User: The target is a DUF6455 family protein from Paracoccaceae.

Target sequence: MTEQSGLHQGRPIRLGPVMPHVWKVKRMAKANSVDLSAALQAGALSVDDWARMVTRCRGCQWVDGCATWLDRTEKADHAPEACLNRDALARLRAEDPA

Starting minibinder: MELEEILRELAKEGKLFNDEGFKVLEKIMEEEFKDYPEELLEEFRREFRELREYLKANYKNDPEMAIFEILAFFKIMELALEQQ

Reply: All structures and outcomes discussed here are predictions from a model, and none has been tested experimentally.

User: What does F44L+E47R+E69R do to the binder? F44 touches target V18, E47 hydrogen-bonds to the target backbone at V18 and M19, and E69 pairs with target K26.

Reply: Predicted binding is greatly reduced, and no reliable complex emerges. The charge reversals probably disrupt both polar anchors, with R69 facing a positive lysine. The starting design remains the template.

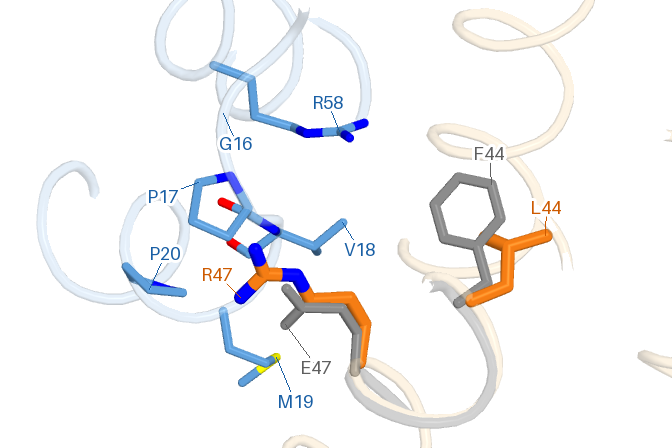
E47R and F44L near target V18, M19 and R58, overlaid on the earlier pose, with old side chains gray, new ones orange and target residues blue. The close-ups each come from a single predicted structure, whose polar contacts are dashed; the text goes by what most predictions agree on, which may be fewer bonds.

User: And I76E+L79D? On binder helix 4, I76 meets target V18, A51 and V54, while L79 meets target A51, R52 and T55.

Reply: This is a much poorer predicted binder, with no dependable placement. Burying two carboxylates against a largely nonpolar surface is likely costly.

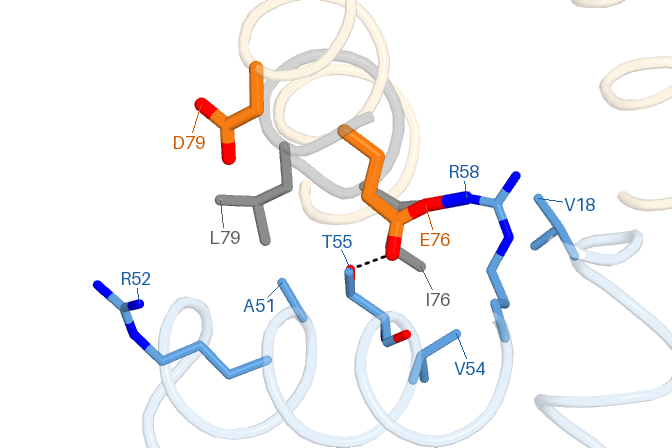
I76E and L79D beside target V18, A51, V54 and T55.

User: What about E43L+F68Q? E43 forms a salt bridge with target R58, and F68 lies against target L40, L45, S46, V47 and W50.

Reply: Predicted binding is sharply reduced. L43 finds no lasting partner, and Q68 only grazes target L40 and V47. Losing an ion pair and nonpolar packing together may explain it.

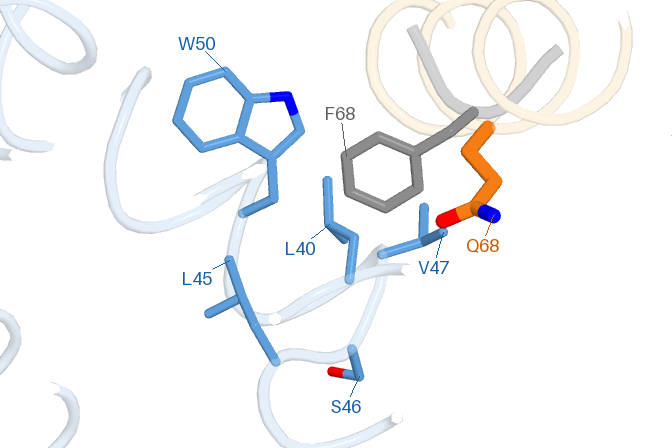
F68Q among target L40, V47 and W50.

User: Next is L51Y+Q83A. L51 rests on target M19, and Q83 on target L15 and T55.

Reply: Predicted binding is improved, and this becomes the template. Y51 keeps target M19, while A83 keeps only target L15. A ring may suit the methionine, but the contacts offer no clear explanation.

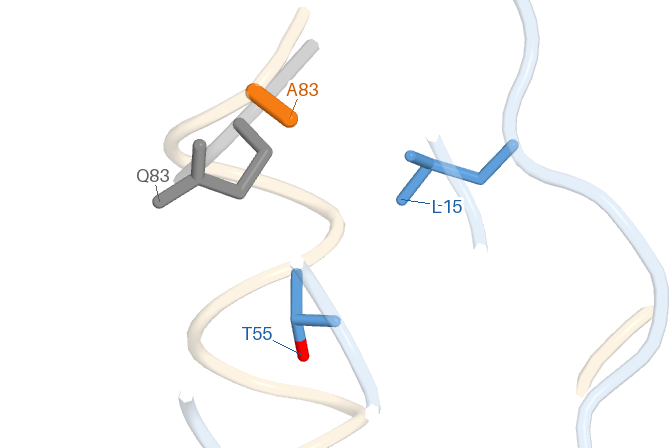
Q83A near target L15 and T55.

User: How does E43Q+Y51E+M65F fare? E43 pairs with target R58, Y51 covers target M19, and M65 touches target L40.

Reply: It is a poorer predicted binder. F65 adds target S37, but Q43 loses the salt bridge, and E51 sets a charge against target M19. Those costs plausibly outweigh the extra contact.

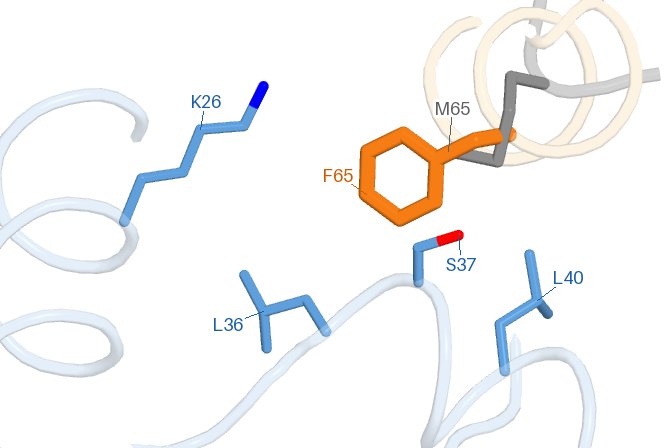
M65F near target S37 and L40.

User: What about E43Y+N58F on binder helix 3? E43 has that same salt bridge, and N58 just brushes target W23.

Reply: This is a better predicted binder and the new template. Y43 lies against target P12 and I13 while hydrogen-bonding to target R58, and F58 meets target W23. Binder L40 and F44 also reach target I13. The broader nonpolar interface probably helps, though neither mutation is tried alone.

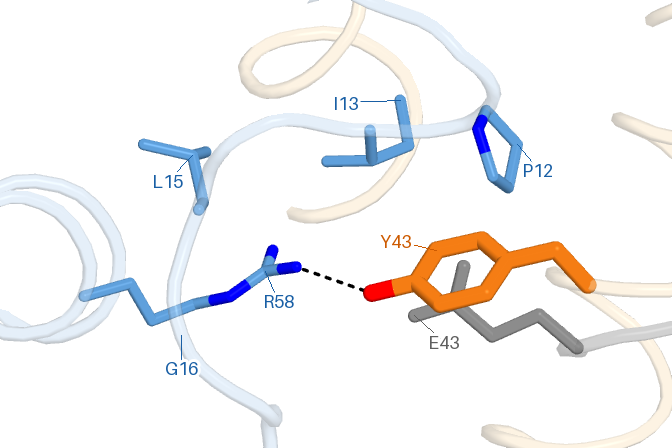
E43Y beside target P12, I13 and R58.

User: And F68M+L79P+L81I? F68 occupies the patch around target W50, L79 spans target A51, R52 and T55, and L81 skims target I13.

Reply: Predicted binding is strongly reduced. The binder shifts, M68 holds only target L40 and V47, and P79 and I81 make no persistent contact. Proline lacks a backbone NH and may distort helix 4.

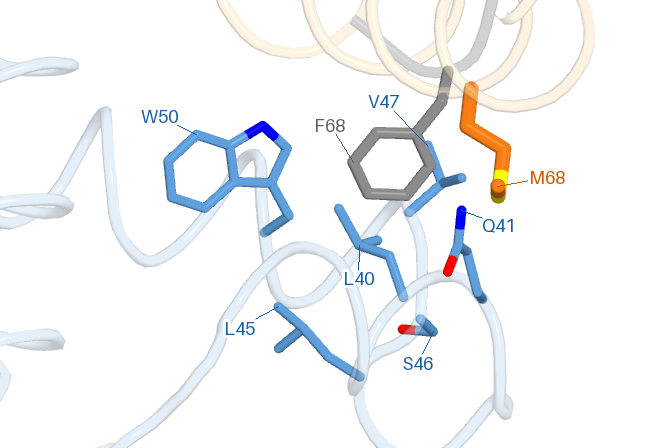
F68M among target L40, V47 and W50.

User: What happens with Y43V+Y54R+L71D? Y43 engages target P12, I13 and R58, Y54 touches target M19, W23 and K26, and L71 meets target V47.

Reply: The variant is a far poorer predicted binder. V43 disengages, R54 retains only target M19, and D71 puts a charge against target V47. Losing two rings and their hydrogen bonds likely contributes.

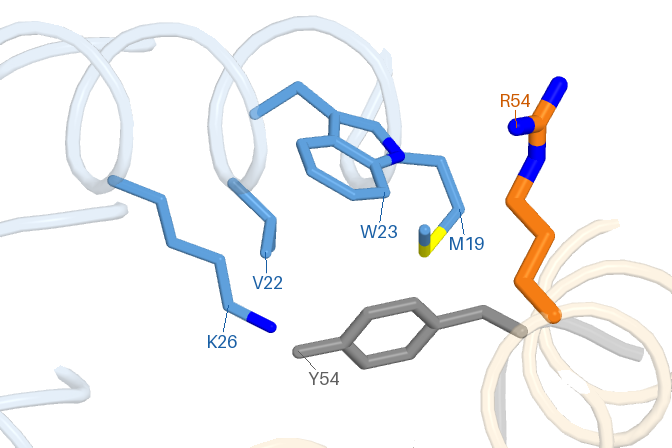
Y54R near target M19, W23 and K26.

User: Consider Y51I+F68W+Q84V. Y51 now covers target V18 and M19, F68 sits by target W50, and Q84 touches target I13.

Reply: Predicted binding is greatly reduced. I51 loses target V18, W68 keeps only target L40 and V47, and V84 moves to target L7 and P12. Tryptophan may be too bulky here, although binder Y43 also leaves its partners.

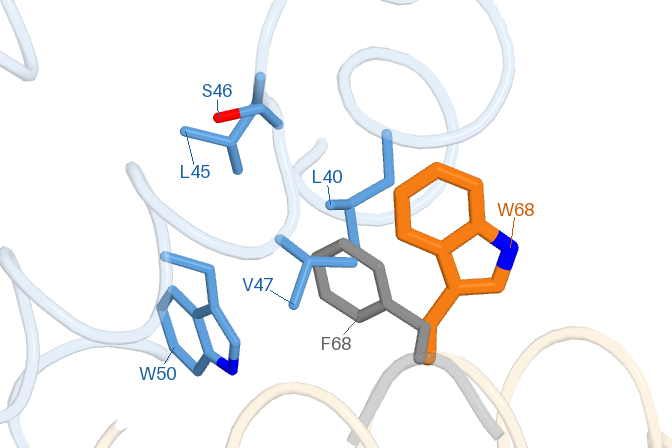
F68W among target L40, V47 and W50.

User: And L40D+L79A? Binder L40 contacts target P12 and I13, and L79 contacts target A51, R52 and T55.

Reply: This is a much poorer predicted binder. D40 only brushes target R11, and A79 hardly reaches target L15 and T55. Aspartate probably suits the nonpolar loop badly, and alanine seems too short to replace leucine.

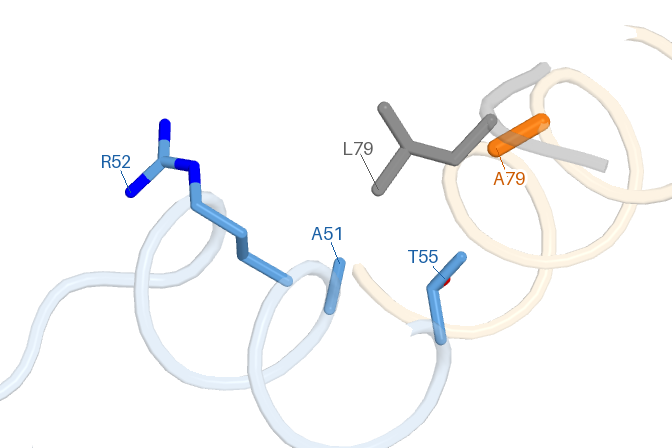
L79A opposite target A51, R52 and T55.

User: What about E39K+E47K+L79I? E39 grazes target P12, E47 hydrogen-bonds to the backbone of target V18, and L79 lies by target T55.

Reply: Predicted binding is heavily reduced, leaving no trustworthy pose. Lysine cannot accept a backbone hydrogen bond as E47 does, which is one plausible cause.

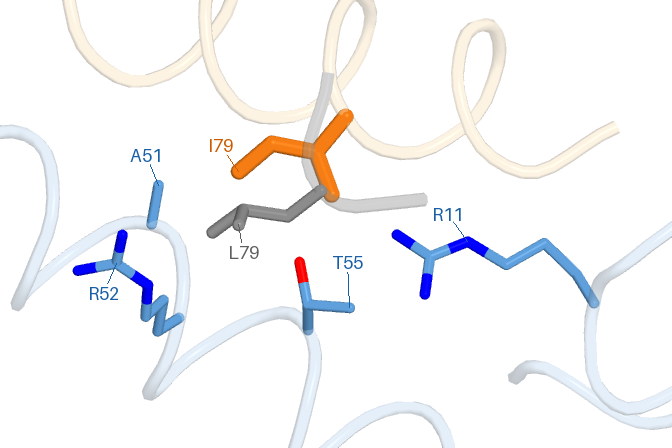
L79I with target A51, R52 and T55.

User: How about E47K+Y51V+Y54E? These helix 3 residues line target V18, M19, W23 and K26.

Reply: It is a far poorer predicted binder, and the model cannot settle on a complex. Removing the backbone hydrogen bond and both rings likely strips this helix of much of its grip.

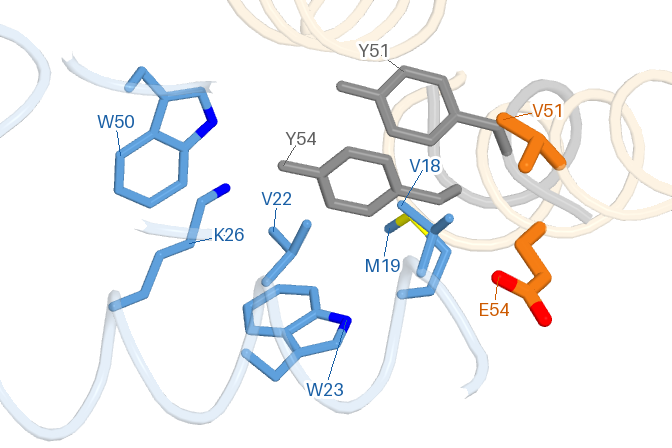
Y54E and Y51V near target V18, M19, W23 and K26.

User: And Y43V+L79E? Y43 links target P12, I13 and R58, while L79 rests on target A51, R52 and T55.

Reply: Predicted binding is sharply reduced. E79 gains a hydrogen bond to target T55 but loses target R52, and V43 again has no stable partner. One new polar bond apparently cannot repay the lost packing.

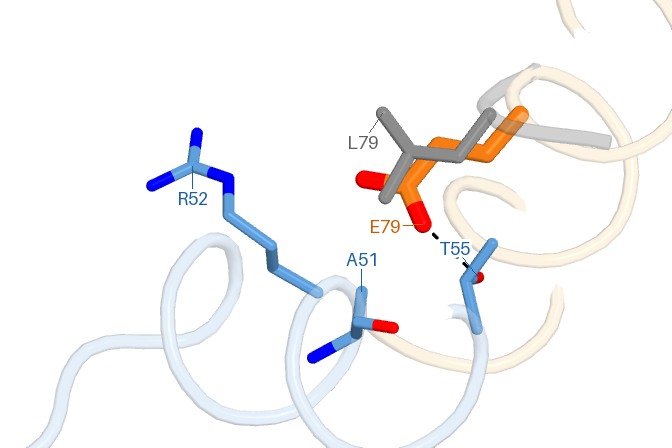
L79E beside target A51, R52 and T55.

User: What does E39L+Y51K do? E39 lightly touches target P12, and Y51 covers target V18 and M19.

Reply: It gives a much poorer predicted binder. L39 only skims target G10, K51 loses target V18, and binder Y43 leaves target P12 and I13. A charged chain is probably a poor substitute for the ring at 51.

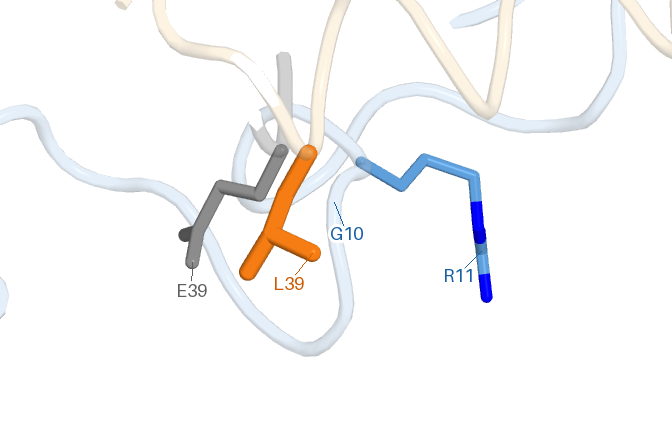
E39L near target G10 and R11.

User: Next is E39K+L79M. E39 borders target P12, and L79 meets target A51, R52 and T55.

Reply: Predicted binding is greatly reduced. K39 makes no lasting contact, M79 loses target R52, and binder L40 and Y43 lose target P12. Lysine may be unwelcome near the loop's arginines, or methionine may fit less snugly.

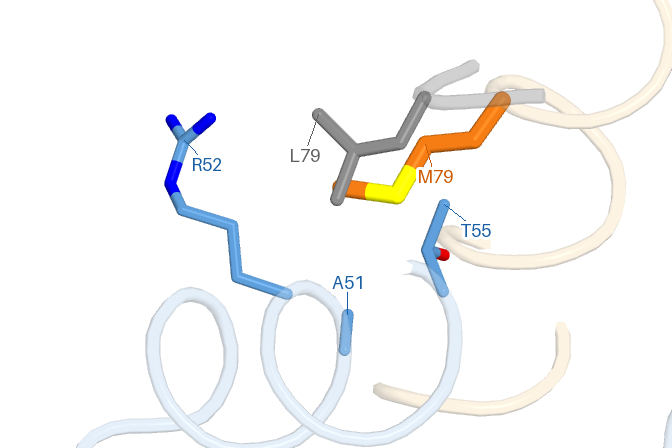
L79M opposite target A51, R52 and T55.

User: And F68L+E69V+K75I? F68 sits by target W50, E69 pairs with target K26, and K75 pairs with target D48.

Reply: This is a far poorer predicted binder, without a credible docking position. Two salt bridges become impossible at once, which likely matters, though the smaller residue at 68 could contribute.

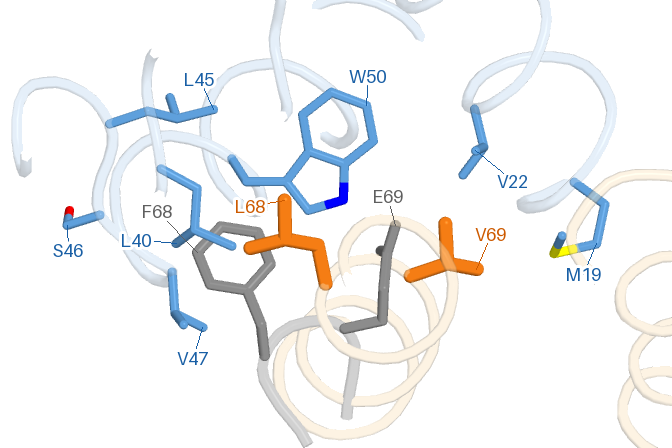
F68L and E69V near target L40, V47 and W50.

User: What about L40T+K56R+K75R? Binder L40 touches target P12 and I13, K56 has no regular partner, and K75 pairs with target D48, near target A51 and R52.

Reply: Predicted binding is improved, making this the template. R75 keeps lysine's contacts, including the nearby like charge, T40 only brushes the loop, and R56 stays uninvolved. Binder E69 loses its hydrogen bond to target W50, so the contacts leave the gain unexplained.

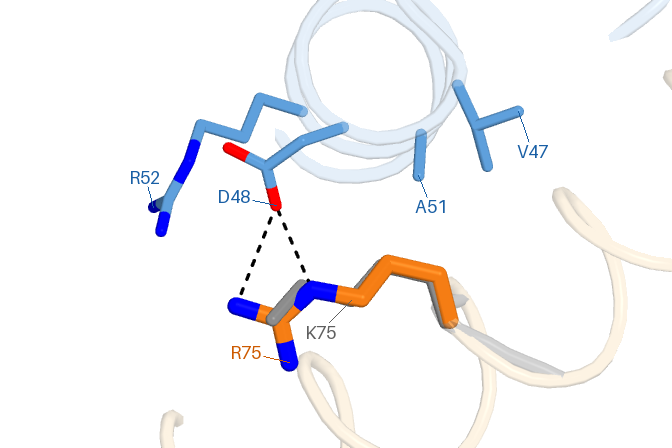
K75R beside target D48, A51 and R52.

User: How does F68M+A72G fare? F68 contacts target L40, S46, V47 and W50, and A72 grazes target V47, W50 and A51.

Reply: Predicted binding is essentially unchanged, and the template stays. M68 meets target L40, Q41 and V47, G72 remains peripheral, and binder M65 gains target S37 and Q41. A ring at 68 thus seems dispensable here, suggesting that the earlier F68M variant suffers mainly from its other mutations.

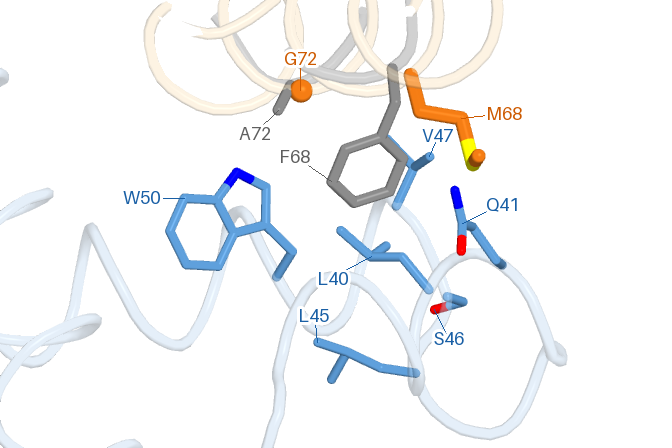
F68M and A72G near target L40, Q41, V47 and W50.

User: And Y36W+M77I? Y36, in a binder loop, has no consistent target contact, and M77 skims target V18 and R58.

Reply: Predicted binding is strongly reduced. Neither new residue engages the target, yet binder Y43 and F44 lose target I13, and binder E39 loses target P12. The effect may be indirect, through the binder's own packing.

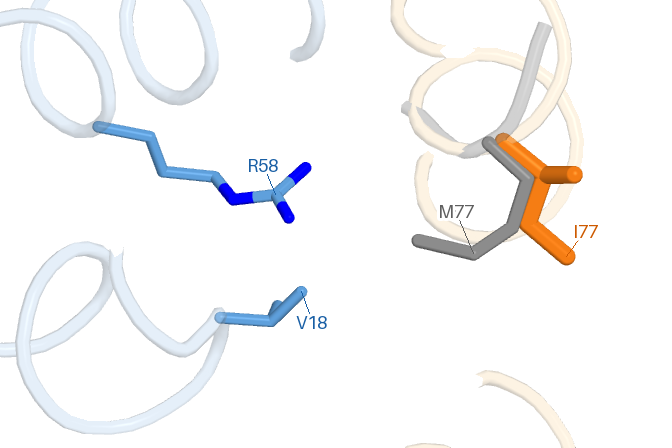
M77I near target V18 and R58.

User: Which design is best overall?

Reply: The template carrying L40T+E43Y+L51Y+K56R+N58F+K75R+Q83A is a far better predicted binder than the start, with a confidently modelled interface.

Its sequence: MELEEILRELAKEGKLFNDEGFKVLEKIMEEEFKDYPEETLEYFRREFREYREYLRAFYKNDPEMAIFEILAFFRIMELALEAQ

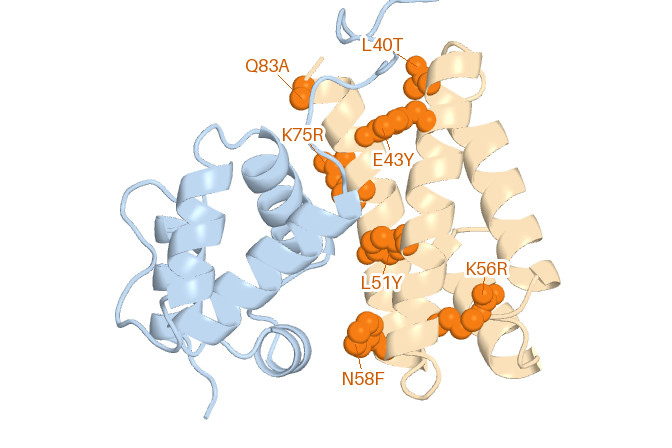
The whole final complex, with the target pale blue, the binder pale orange and side chains that differ from the start as orange spheres.

User: What does this target want from a binder?

Reply: The predictions favor aromatic residues along binder helix 3: Y43 for target P12, I13 and R58, Y51 for target V18 and M19, Y54 for target M19, W23 and K26, and F58 for target W23. On helix 4 they favor nonpolar side chains: phenylalanine or possibly methionine at 68 against target L40 and V47, I76 against target A51 and V54, and L79 against target A51, R52 and T55. The favored polar anchors are E47 for the backbone of target V18, E69 for target K26, and a positive residue at 75 for target D48.

The predictions argue against reversing or removing those charges, placing new charges on nonpolar patches, shrinking the tyrosines or putting proline in helix 4. Every variant replacing L79 is a much poorer predicted binder, even with similar side chains. Because mutations always come in combination, these preferences for individual positions remain inferences.